Side-chain swaps in a minibinder against exopolyphosphatase

A lone aspartate-serine-aspartate loop put its first aspartate at the rim of this site on exopolyphosphatase, beside a helical surface of leucines, phenylalanines and glutamines. A 65-residue minibinder lay across that surface.

The target sequence was: MRNLAIVDLGSNSARMAVSRLHANGTAQEIKRVKEDTRLSEGMGTAHVLQPAAIERTIKALLNFRRLYEKMPNTDVIGITTAAVRMAQNQAEFLNQVKQEVGLDLRVLSGDDEAYYDYLGVANSLVIHDCLILDTGGASCELILVKNGRKQQLISIPFGAVTLSEQFGLDDLVPSASLFRAQMFLRNRLADIWWLSEAVHFPIILLGGANRTLARINRRRQQKLKVEDIHGYRLKTETVFHTFLDLLSRSKKGRQEISGMEYDRADIIVGGMLPLVTLLQMLDSDRVIFSESGVREGIISEHLNQ

The starting binder was: SRFEPFVRDGRYYVRDPEGRVYRLRERDFRVIYDAVARGVDPNLAAFLFVAAAPERYELAPEELR

Every structure here was computed, and the effect of each swap was judged from a prediction rather than measured.

The binder's first helix faced target E237, F240 and H241, while its second lay along F179, L244 and L247. Throughout, positions up to 65 belong to the binder and higher numbers to the target. Each variant was built on, and compared with, the best design so far, which I will call the template.

The first variant, N43D, was predicted to bind better. In the second helix, N43 had only grazed target S175, and the aspartate made no lasting contact, so any benefit was probably indirect. Elsewhere, F47 picked up target L178 and A52 picked up Q182, while F49 let go of Q280. This became the template.

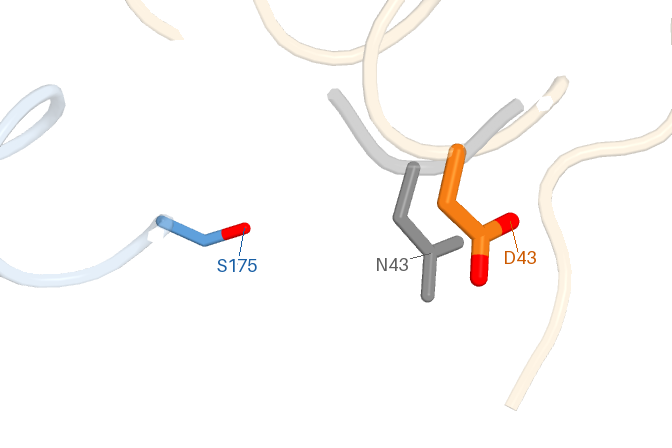
N43D near target S175, with the old side chain in gray, the new one in orange and the target in blue. Here and below, any dashes link polar atoms that lie close in one sampled model; the discussion ignores those that don't recur across predictions.

R27V/F49V ranked far worse. In the first helix, R27 had rested on target E237, formed a salt bridge with D283 and hydrogen-bonded to the S284 backbone. F49, in the second helix, had leaned on F240. Valine offered neither charge nor ring, and the binder could no longer be placed reliably. Either swap might have been responsible.

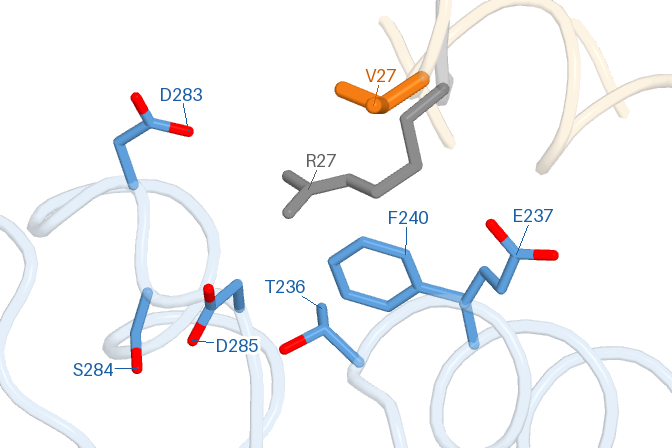
R27V laid onto the template's pose, near target E237, D283 and S284.

R38K/F49N came out far behind in the prediction, with no trustworthy pose. R38 had only brushed target H241 from the first helix, and lysine kept its charge. My suspicion therefore fell on the small, polar asparagine replacing a ring against F240, although the pair did not isolate it.

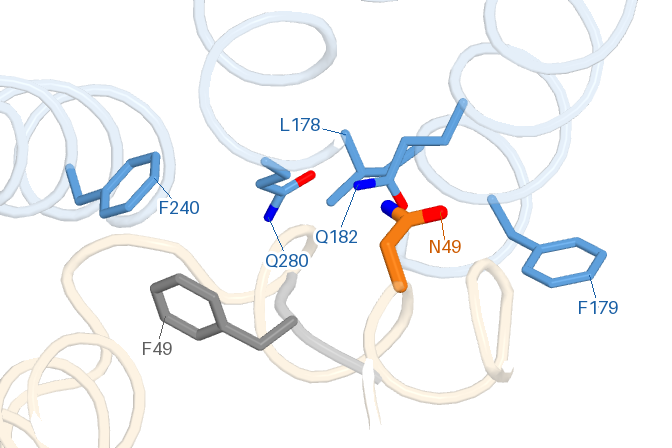
F49N laid onto the template's pose, near target F179, F240 and Q280.

R27Y/F49L brought a large predicted loss and left the binder's placement uncertain. Tyrosine could not replace the salt bridge to target D283, and leucine, though hydrophobic, lacked the flat ring that had met F240. Bulk at these two positions was apparently not enough.

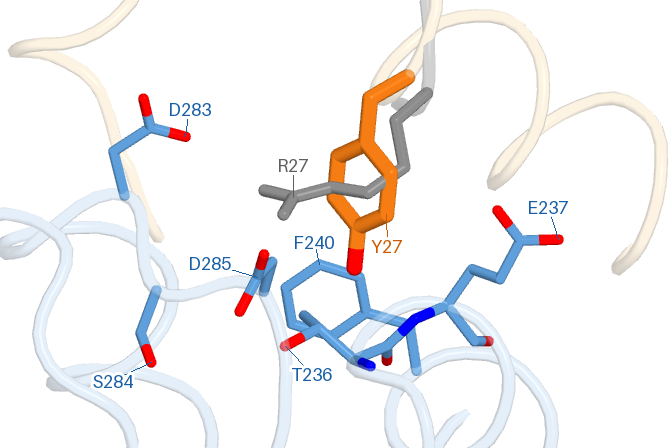
R27Y laid onto the template's pose, near target E237, F240 and D283.

L44E was predicted to bind far worse. L44 had sat in the second helix against target L178 and L247, and with glutamate there, no convincing complex emerged. The likely cost was stripping water from a charge to put it between two leucines.

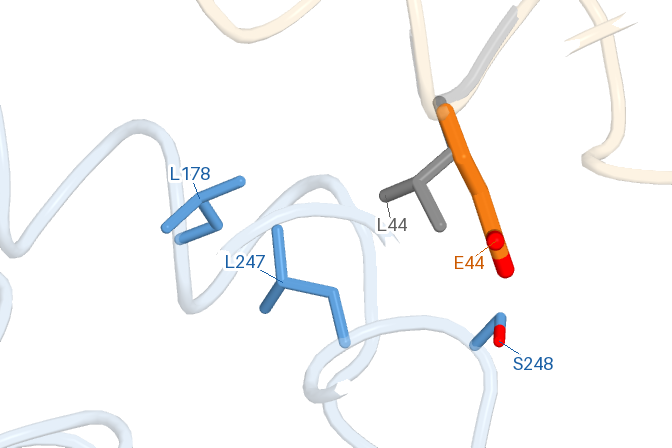
L44E with target L178, L247 and S248.

L44F ranked worse. The ring kept target L178 and L247 and also reached V173, P174 and S175, but the binder's own F47 lost touch with L178. Perhaps the larger side chain crowded its neighbor. Touching more of the target did not make a better fit.

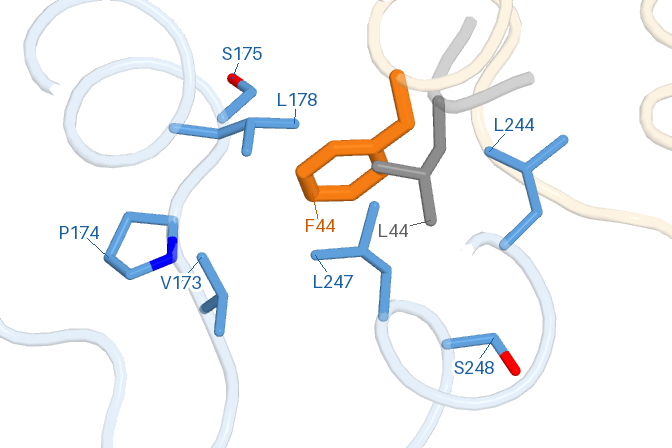
L44F among target V173, P174, S175, L178 and L247.

R27N came out behind in the prediction. Asparagine could still donate hydrogen bonds, but it was neutral and much shorter than the arginine that had reached target D283 and S284. The pose was too uncertain to say what it touched instead.

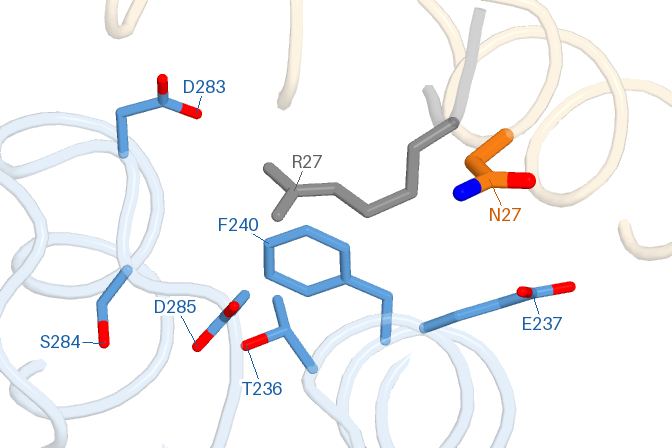
R27N with target E237, D283 and S284.

R56Q ranked about level with the template, which stayed as it was. From a binder strand, R56 had hydrogen-bonded to the backbone of target Q280. Glutamine rested against M281 instead, and F47 slipped off L178. That hydrogen bond seemed dispensable, or was offset by the new packing.

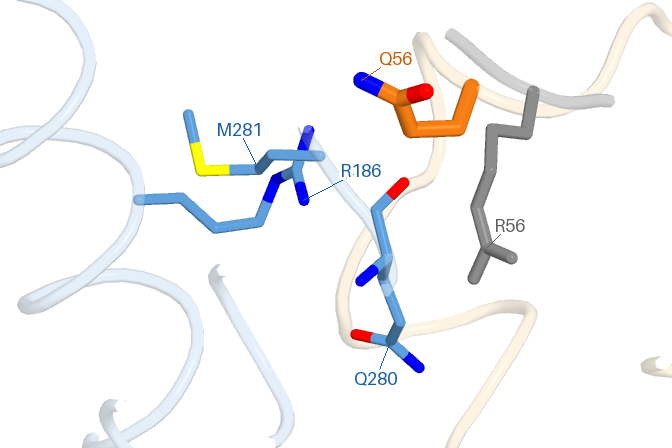
R56Q with target R186, Q280 and M281.

R27S was predicted to bind worse and gave no dependable pose. Like asparagine, serine was polar but short and uncharged. Together, these single swaps suggested that the acidic loop around target D283 called for arginine's reach, its charge, or both.

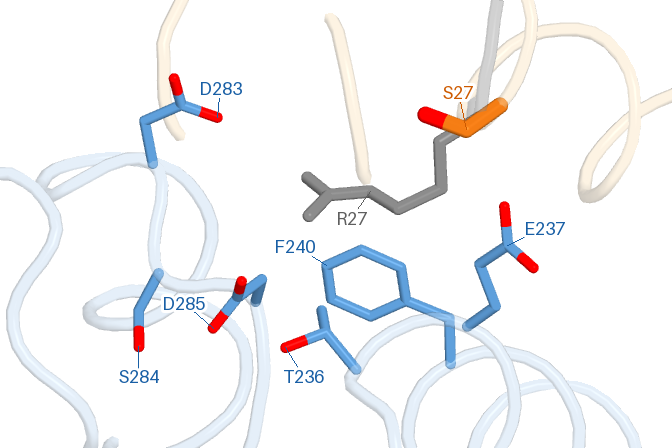
R27S with target E237, D283 and S284.

A52L came out ahead in the prediction. At the end of the second helix, alanine had touched target Q182, whereas leucine extended to T277 and Q280, plausibly filling space that a methyl group had left open. R25 also gained a hydrogen bond to the Q280 backbone and F49 returned to Q280, though F47 lost L178. The template now carried N43D/A52L.

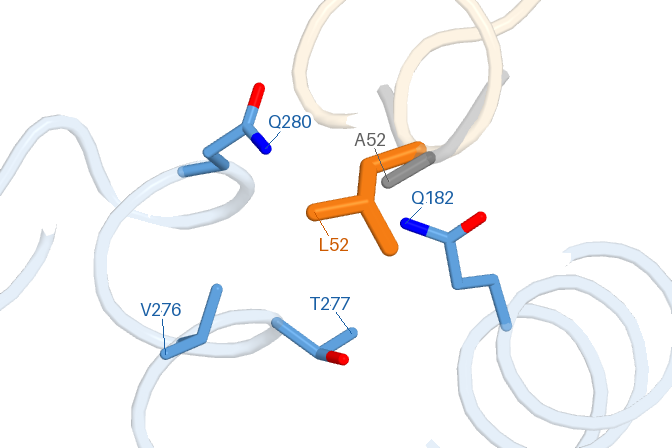
A52L with target Q182, V276, T277 and Q280.

R25H/P54W ranked far worse. From a binder loop, R25 had paired with target D283 and bonded to the Q280 backbone, but histidine scarcely reached D283. F49 lost Q280 as well. Neither proline nor tryptophan at loop position 54 held a steady contact, so the missing arginine was the likelier cause, though removing proline could also have loosened the loop.

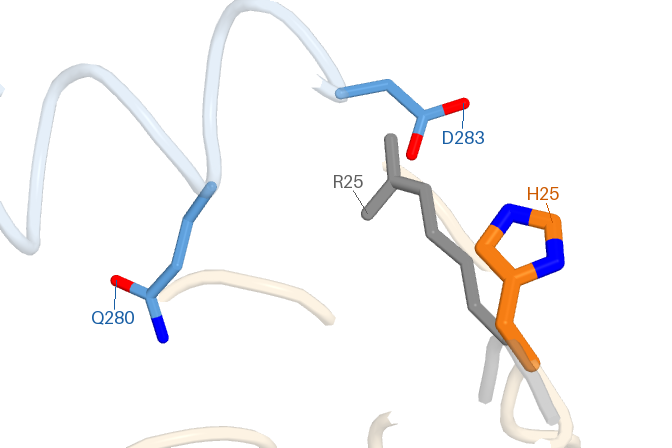
R25H with target Q280 and D283.

R30T/A35S, both in the first helix, produced a large predicted loss. R30's salt bridge to target E237 gave way to a glancing contact between threonine and H241. A35 had hardly touched H241 and L244, while serine brought a polar side chain against L244. E55 and R56 found new partners, but R25 and L52 lost Q280, and L48 lost its backbone hydrogen bond to Q182. Either swap could have shifted the binder.

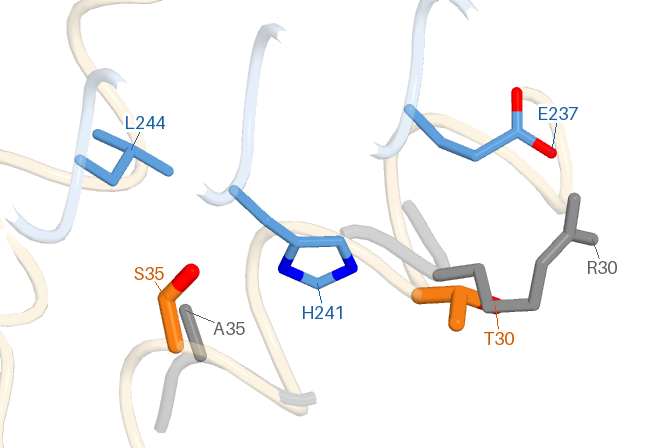
R30T and A35S with target E237, H241 and L244.

R38I/F49Y was predicted to bind far worse, and no reliable arrangement was found. In this template R38 hydrogen-bonded to target H241, which isoleucine's side chain could not do. Tyrosine kept the ring that had met F240 and Q280, but added a hydroxyl that may not have fitted. The two effects could not be separated.

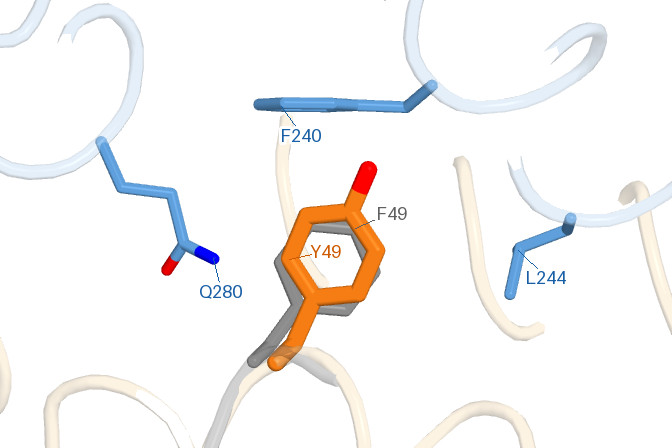
F49Y laid onto the template's pose, near target F240, L244 and Q280.

A53Y came out behind in the prediction. This loop alanine had made no regular contact, whereas tyrosine lay against target R186 and Q280. Nearby, L52 and E55 gained bonds to R186, but R25 lost its bond to Q280 and its packing against D283, and R27 left T236. Gains at one edge seemed to come at the other's expense.

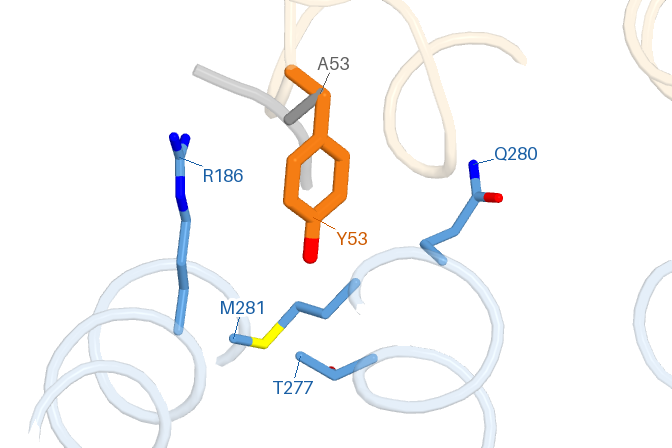
A53Y with target R186, T277, Q280 and M281.

R27F ranked far worse. The ring still covered target T236 and E237 and added F240, but the salt bridge to D283 and the hydrogen bond to S284 were gone. R25 and V31 lost contacts too. Hydrophobic packing apparently could not stand in for arginine's polar tip.

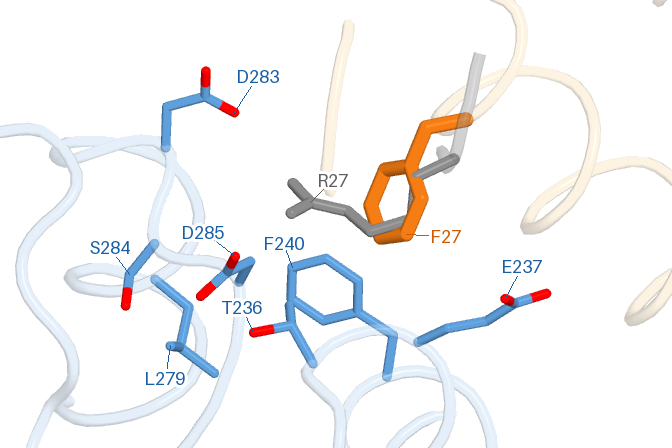
R27F with target T236, E237, F240, D283 and S284.

L44I/F47V gave a predicted gain and was kept. Isoleucine held leucine's contact with target L247 and added S175. Valine, a turn along the second helix, held phenylalanine's contacts with S175 and F179 and added L178. Compact, branched side chains may have nested better here, though neither swap could be credited alone.

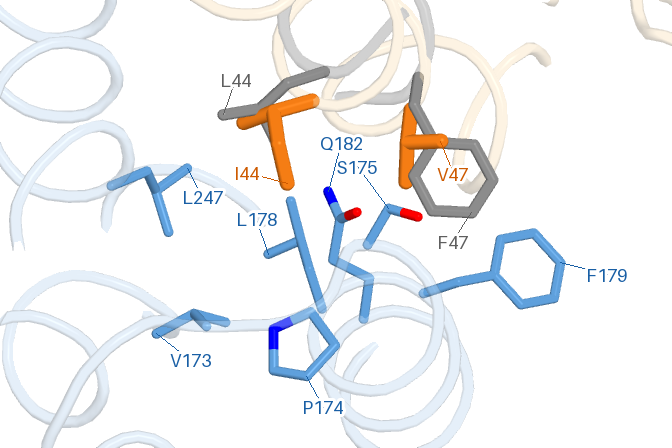
L44I and F47V with target S175, L178, F179 and L247.

The best design overall was therefore N43D/L44I/F47V/A52L, which ranked far better than the start and had a confidently predicted interface.

Its sequence was: SRFEPFVRDGRYYVRDPEGRVYRLRERDFRVIYDAVARGVDPDIAAVLFVALAPERYELAPEELR

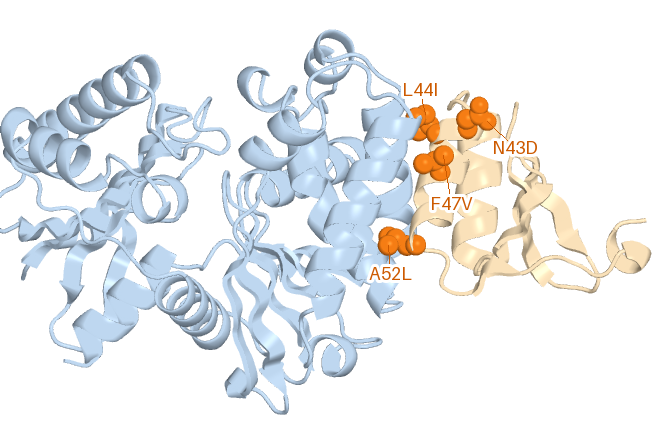
The final complex, with the target in pale blue, the binder in pale orange and the side chains changed from the start as orange spheres.

So what did this target want from a binder? At the acidic rim, the predictions favored long, positive side chains. The clearest case was R27, reaching target D283 and S284, where every replacement fell behind. R25 against D283, R30 near E237 and R38 against H241 also looked worth keeping, although each was changed only alongside another swap.

Along the second helix, the predictions favored hydrophobic side chains sized to their places: I44 and V47 together against target S175, L178, F179 and L247, and L52 reaching T277 and Q280. Between them sat L48, never varied, on F243 and L244, and F49 on F240. Every variant lacking F49 ranked far worse, though each carried a second swap. Aspartate was preferred to asparagine at 43, with no direct contact to explain why. The things to avoid, by these predictions, were a negative charge or a bulky ring at 44, a large aromatic at 53, and extra packing bought at the price of the salt bridges to target D283.